Side-chain swaps in an antibody against a DUF4177 protein

The surface this antibody covered, on a DUF4177 domain-containing protein from Oscillatoriales, was mostly helix and loop, with a little strand at its edge. It mixed aromatic side chains with polar and charged ones.

The target sequence: MQKWEYLLAEASPYPFGDKLITIYINGKEWRQWKDKTLYELVNYLGNEGWELVAFSHNSKSDNNYLIFKRPKMTI

The starting antibody Fv: VH: EVQLVESGGGLVQPGGSLRLSCAASGFSVLTKDMHWVRQAPGKGLEWVASIFVFIDDISYADSVKGRFTISADTSKNTAYLQMNSLRAEDTAVYYCARELEPSPTSPDRTYWGQGTLVTVSS VL: DIQMTQSPSSLSASVGDRVTITCRASQSIEDDLAWYQQKPGKAPKLLIYSASSLQSGVPSRFSGSRSGTDFTLTISSLQPEDFATYYCQQYYSKPFTFGQGTKVEIK

Predicted complex (target, then binder):
Amino acid sequence: MQKWEYLLAEASPYPFGDKLITIYINGKEWRQWKDKTLYELVNYLGNEGWELVAFSHNSKSDNNYLIFKRPKMTI
Amino acid sequence: EVQLVESGGGLVQPGGSLRLSCAASGFSVLTKDMHWVRQAPGKGLEWVASIFVFIDDISYADSVKGRFTISADTSKNTAYLQMNSLRAEDTAVYYCARELEPSPTSPDRTYWGQGTLVTVSS
Amino acid sequence: DIQMTQSPSSLSASVGDRVTITCRASQSIEDDLAWYQQKPGKAPKLLIYSASSLQSGVPSRFSGSRSGTDFTLTISSLQPEDFATYYCQQYYSKPFTFGQGTKVEIK
């Protein structure tokens, strides 16, 4: 039976652009992607085998939440 | 397995040039940031340059800006450091390294090569 | 640029001793600090990342901690193979910078 691992990304862009101010991956900030675009980050994660399965925008915090999955190694 | 093999070091006169190579195996240089770090004889470690090919993100230490150029050839899975206008203070063992900052998506993080010696002397 | 001030520059200790090495960052780097071990003629080896996380394959006698901008590497019971030079490295922002190193000598 196929099992999945998940990655939760929280990404906050600048108010008038597509470049990122902050990115958290599973609660840990990933500063390497500051000032990069969400498009670049999503394509990078796709190249690393992560499939985007959900996207949500929080209008109060202006944060974007993304959920990715990837095949998990069978135990 | 991940391996990094540096080459291209040697003896060169001040003002000269060398190109260092870092041949990578076990991963793609396209998707892992690559770094050069140097260590002068008997001294500590100094970060020199980095490249993250996937988004073409390149950075240099102030001590080498304008003289050194980092690049990569993904078809050869190799990173390069072109060193021009070499000075005596550039004498060091040059290491290439992968991922000097941890990636939350990779369980194996930092790898170093064994280094190549560059000696800048008359 | 973020300066990493590492102390002591050297120390001598006996097998079985508890050894503590410290690094202080010149500004906040959060937990973006790594500890390396380097033996003569060898490349650095990663011991600790994210200030306190043990790298796979590294003995549990190594540990790291943070208090504000002060970071500590502890070797709980020094072994003969632990004589080496130890470096801290910040990866909060480029240029990445290293401490000056601590040479650990076994008595």

Residues are numbered sequentially along each chain, not by an antibody convention. Every structure and binding change here was computed, and none was measured in the lab.

With heavy-chain D33E, F54W and P102G adopted, the target was predicted to be held more tightly. Heavy-chain E33 kept the hydrogen bond to the target's Q32, W54 laid a larger ring against the target's helical N43, Y44 and N47, and G102 made no lasting contact. Light-chain Y92 gained a backbone hydrogen bond to the target's R31, while heavy-chain D57 lost its salt bridge to the target's K36. No swap could be credited alone, and all three entered the parent sequence.

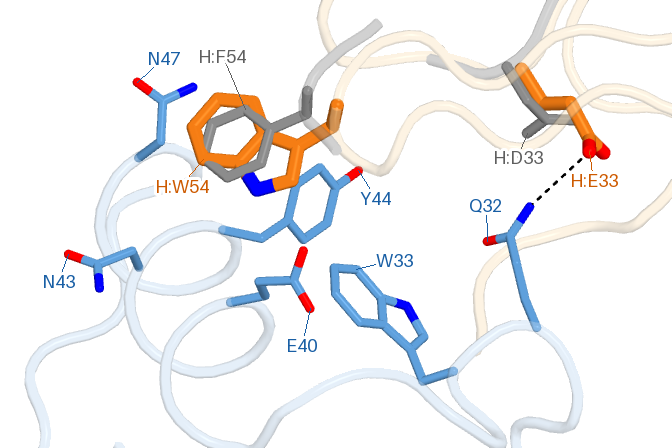
Heavy-chain F54W and D33E near the target's Q32, N43, Y44 and N47, with old side chains gray, new ones orange and target residues blue. Here and below, any dashes link polar atoms that lie close in one sampled model; the description keeps to bonds found in a majority of the models.

My read on heavy-chain F52I, I55V and S103T was a large predicted loss in affinity. The mutant could not be placed reliably on the target. In the parent, heavy-chain F52 lay against the target's Q32, W33 and Y44, and I55 against its W33 and K36, so shrinking both may have hollowed out the CDR-H2 contact.

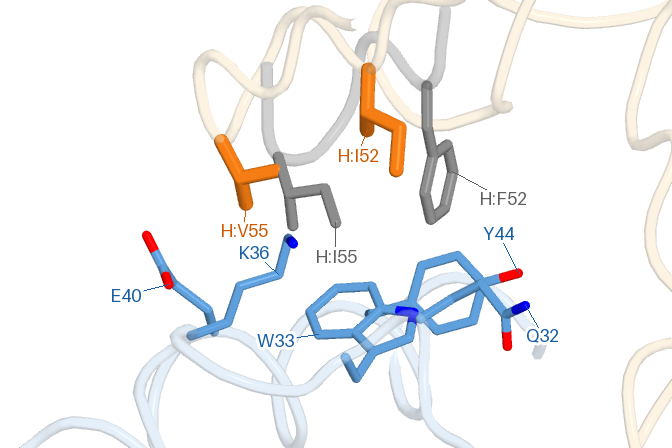
Heavy-chain I55V and F52I with the target's Q32, W33, K36 and Y44.

Bearing heavy-chain F52L and E101Q plus light-chain D32E, the antibody was expected to bind less strongly. Light-chain E32 kept the salt bridges to the target's K28 and R31, and heavy-chain Q101 hydrogen-bonded to its Q32. Heavy-chain L52, however, only grazed that glutamine and lost the target's W33 and Y44, suggesting that leucine could not replace the ring.

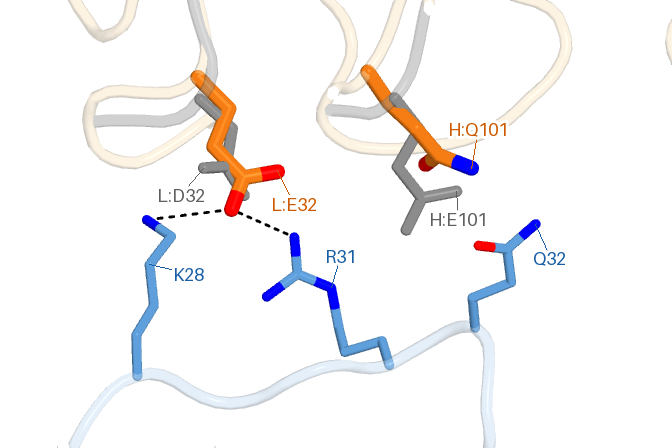
Light-chain D32E and heavy-chain E101Q with the target's K28, R31 and Q32.

Heavy-chain E33D, P104I and T105L left the modelled hold looser than the parent's. The shorter heavy-chain D33 lost the hydrogen bond to the target's Q32. In CDR-H3, I104 traded the target's W30 for K28, and L105 traded its L7 for L45. Any of these shifts could have contributed.

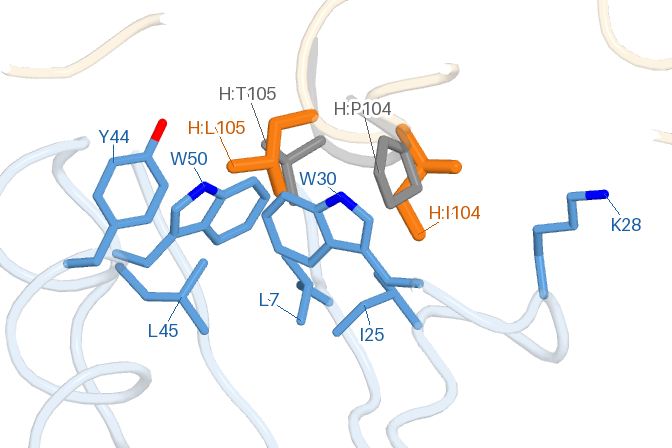
Heavy-chain T105L and P104I with the target's L7, I25, K28, W30 and L45.

With heavy-chain K32L and F52W and light-chain Y92L in place, the predicted grip was far weaker. Uncharged heavy-chain L32 could not keep the salt bridge to the target's E48, and light-chain L92 hardly reached its R31. Heavy-chain W52 met the target's W30 instead of W33. Losing two separate anchors seemed the likeliest cause.

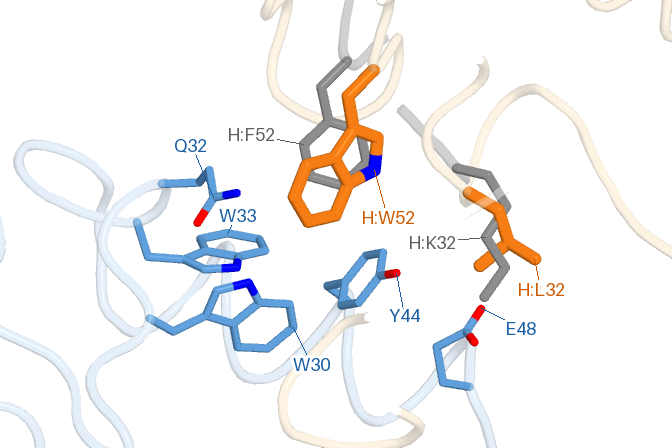
Heavy-chain F52W and K32L with the target's W30, W33, Y44 and E48.

For heavy-chain K32R and S103T with light-chain D32W, the forecast was a loss in affinity. Heavy-chain R32 kept the bridge to the target's E48 and added a hydrogen bond to its Y44, while T103 settled against its W30. But light-chain W32 gave up the salt bridges to the target's K28 and R31, and light-chain E30 lost its own to R31. That basic patch apparently preferred charge to bulk.

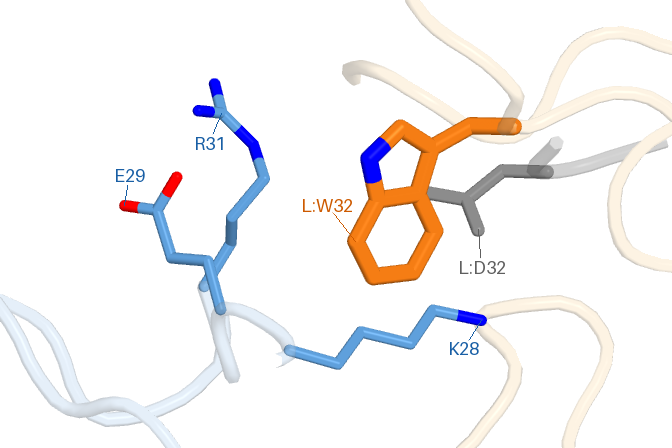
Light-chain D32W with the target's K28, E29 and R31.

Carrying heavy-chain W54S, D57S and P104I, the antibody was predicted to bind far less strongly. No trustworthy arrangement of the complex emerged. Serine was presumably too small to cover the target's N43, Y44 and N47 as tryptophan had, though the other swaps may have shared the blame.

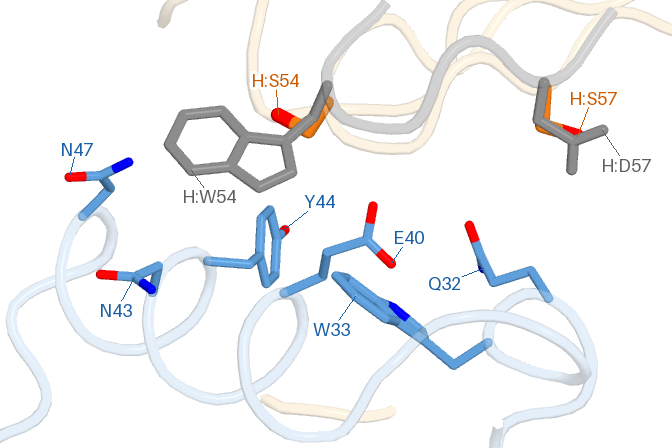
Heavy-chain W54S and D57S with the target's Q32, N43, Y44 and N47.

Heavy-chain D57L and T105I with light-chain K94Y made the computed hold tighter. Heavy-chain I105 reached the target's W30, Y44, L45 and E48, a largely hydrophobic patch, where threonine had met L7 and W30. The target's Q32 gained packing from heavy-chain L57 and I55 and a hydrogen bond from light-chain Y94, where lysine had made no stable contact. Heavy-chain I55 also gained a backbone hydrogen bond to the target's K36. This mutant became the parent sequence.

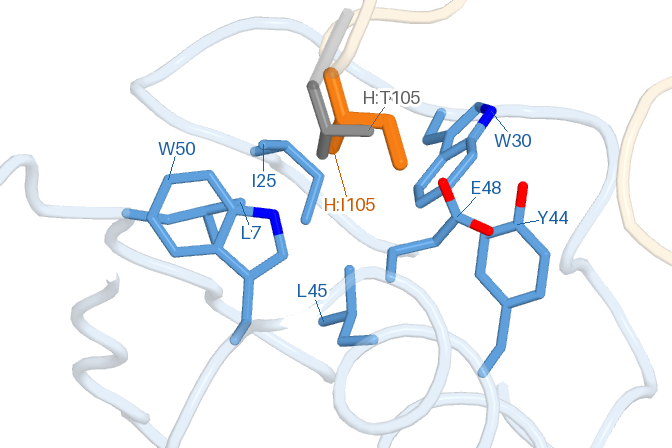
Heavy-chain T105I with the target's L7, W30, Y44, L45 and E48.

Once heavy-chain E33D, W54Y and L57D were introduced, the target was expected to be held much more weakly. Heavy-chain D33 still bonded to the target's Q32, but Y54 left its N43 and N47 for W33, keeping Y44. Heavy-chain D57 formed a salt bridge to the target's K36, while I55 lost its newly gained contacts. The ion pair seemed a poor exchange for that close fit.

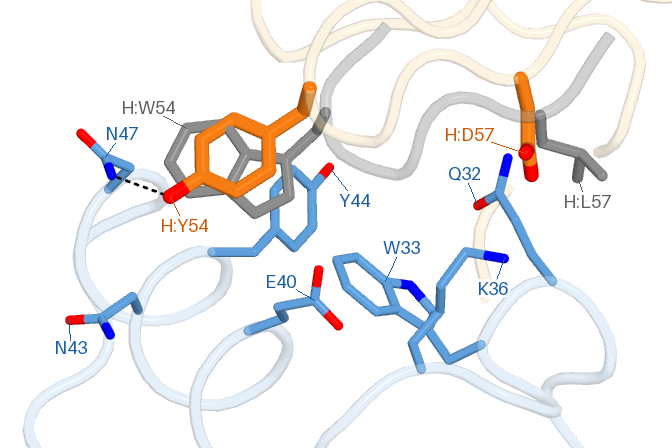
Heavy-chain W54Y and L57D with the target's Q32, W33, K36, N43, Y44 and N47.

My read on heavy-chain L57I, S103Q and I105V was a probable drop in predicted affinity. Heavy-chain I57 added contact with the target's K36, and Q103 with its W30. Yet heavy-chain V105 fell back to the target's L7 and W30, as threonine had, and F52 lost its contact with W33. Valine may have been one carbon too short.

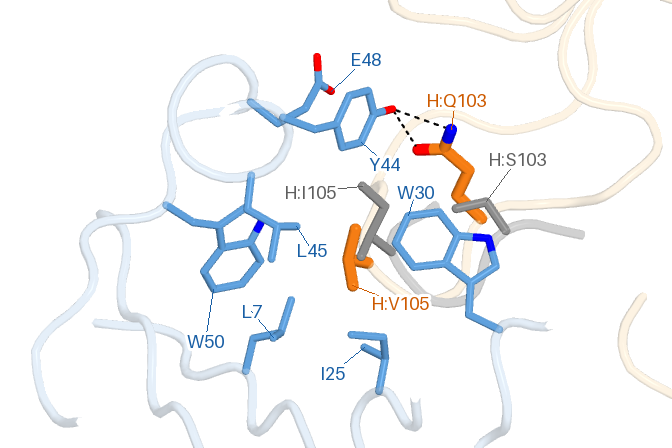
Heavy-chain I105V and S103Q with the target's L7, W30, Y44, L45 and E48.

Bearing heavy-chain D56T and L57F plus light-chain Y92G, the mutant bound far less strongly in the prediction. Heavy-chain T56 still just brushed the target's K36, and F57 still rested on its Q32. Light-chain G92 kept the backbone hydrogen bond to the target's R31 but had no ring to stack against it, the most visible explanation.

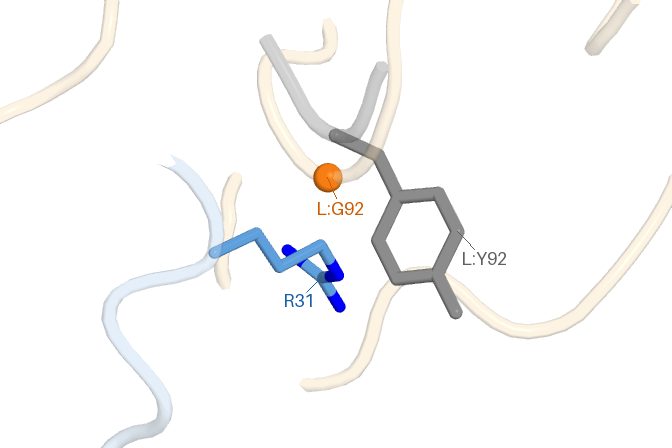
Light-chain Y92G with the target's R31.

Heavy-chain K32R and E101G left the predicted hold tighter. Arginine again paired with the target's E48 and hydrogen-bonded to its Y44, this time with the light-chain acids intact. Heavy-chain G101 gave up contact with the target's Q32, while heavy-chain F52 and S103 settled onto its W30 and T31 bonded to its E48. Contacts with the target's W33 and L45 thinned. The glycine may have let the loop adjust, and both swaps joined the parent sequence.

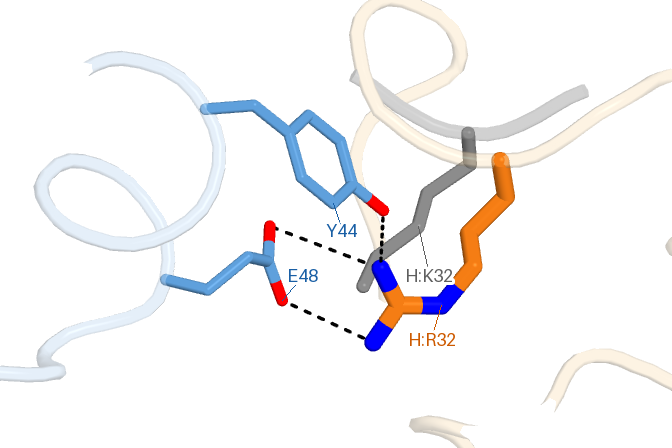
Heavy-chain K32R with the target's Y44 and E48.

With heavy-chain R32H and E33D and light-chain E30D adopted, the modelled grip was weaker. Heavy-chain H32 lost both bonds to the target's Y44 and E48, D33 only skimmed its Q32, and light-chain D30 lost the bridge to its R31. All three were shorter and probably lacked reach, and histidine is also mostly uncharged.

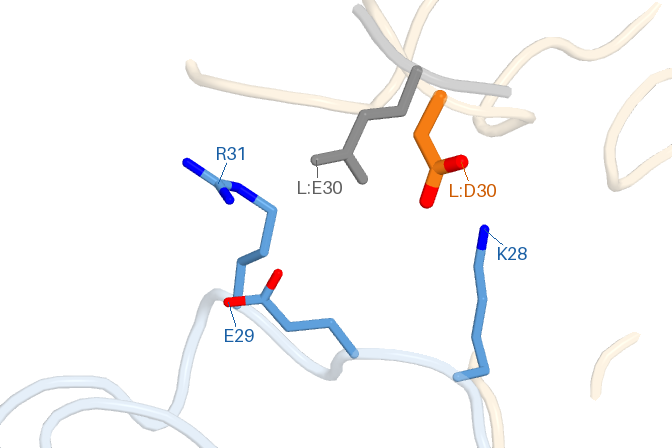
Light-chain E30D with the target's K28, E29 and R31.

For heavy-chain W54F and E99D with light-chain E30D, the prediction was no real difference in affinity. Heavy-chain F54 lost tryptophan's hydrogen bond to the backbone of the target's E40, but still covered N43, Y44 and N47 and added W33. Heavy-chain position 99 stayed out of contact. Light-chain D30 again lost the bridge to the target's R31, which therefore looked dispensable. The parent was kept.

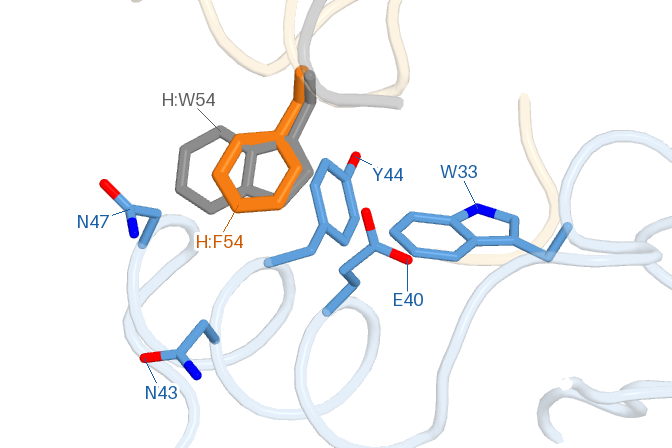
Heavy-chain W54F with the target's W33, E40, N43, Y44 and N47.

Carrying heavy-chain W54F, P104I and P107Y, the antibody was expected to bind much less strongly. Heavy-chain F54 again covered the helix, I104 met the target's I25, K28 and W30 as proline had, and Y107 grazed its E5. Heavy-chain F52 and S103 slipped off the target's W30. These contacts hardly explained so large a fall, though removing two prolines may have loosened CDR-H3.

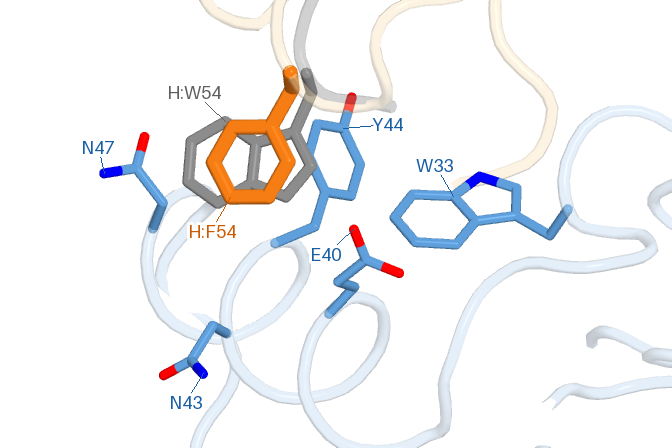
Heavy-chain W54F with the target's E40, N43, Y44 and N47.

Heavy-chain W54Q and P104F with light-chain E30W left the computed hold far looser. The complex was too uncertain to read contacts from. Glutamine removed the ring facing the target's Y44, and phenylalanine may have crowded its I25 and W30, but neither effect was isolated.

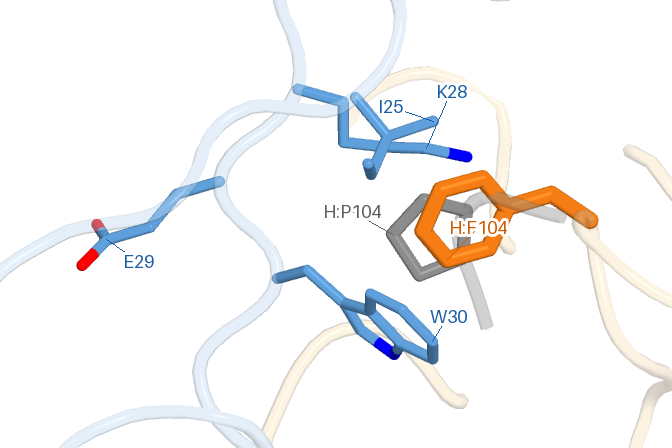
Heavy-chain P104F with the target's I25, K28 and W30.

With light-chain E30K and S50D adopted, the target was predicted to be held about equally tightly. Light-chain E30 had paired with the target's R31 while sitting near its like-charged E29, and lysine simply reversed that arrangement. Light-chain D50 added a salt bridge to the target's K28, where serine had no regular contact, without apparent net benefit. The parent stood.

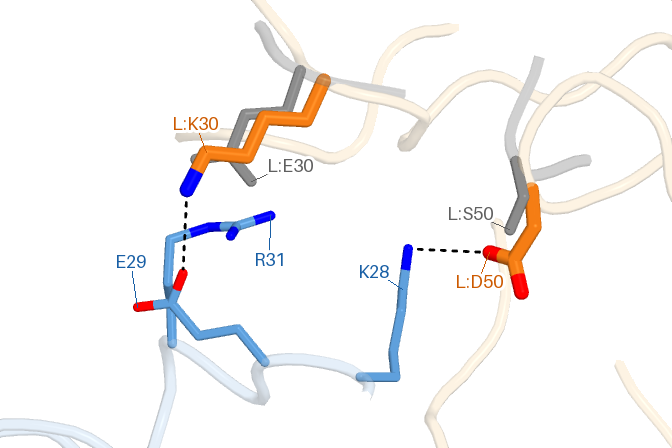
Light-chain E30K and S50D with the target's K28, E29 and R31.

The best design overall carried heavy-chain K32R, D33E, F54W, D57L, E101G, P102G and T105I plus light-chain K94Y. It was predicted to bind far better than the start, with a confidently modelled interface.

Its sequence: VH: EVQLVESGGGLVQPGGSLRLSCAASGFSVLTREMHWVRQAPGKGLEWVASIFVWIDLISYADSVKGRFTISADTSKNTAYLQMNSLRAEDTAVYYCARELGGSPISPDRTYWGQGTLVTVSS VL: DIQMTQSPSSLSASVGDRVTITCRASQSIEDDLAWYQQKPGKAPKLLIYSASSLQSGVPSRFSGSRSGTDFTLTISSLQPEDFATYYCQQYYSYPFTFGQGTKVEIK

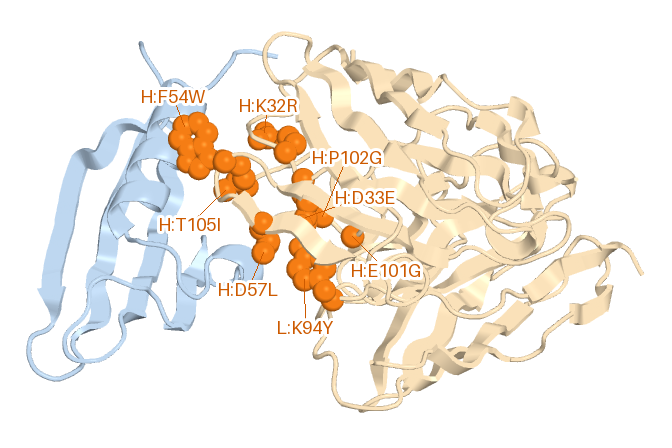
The whole final complex, with the target pale blue, the antibody pale orange and side chains that differ from the start as orange spheres.

Because swaps came in groups, the lessons are inferences. On the heavy chain, the predictions favored tryptophan or phenylalanine at 54 against the target's N43, Y44 and N47, and phenylalanine at 52, proline at 104 and isoleucine at 105 around its W30. They favored a long cation at heavy-chain 32 for the target's E48, while its Q32 suited heavy-chain E33, I55 and L57 and light-chain Y94. On the light chain, they favored an acid at 32 for the target's K28 and R31 and tyrosine at 92 against R31, with the charge at 30 seeming to matter little. The things to avoid were stripping rings from heavy-chain 52 and 54 or light-chain 92, replacing heavy-chain P104, and removing the charge at position 32 of either chain.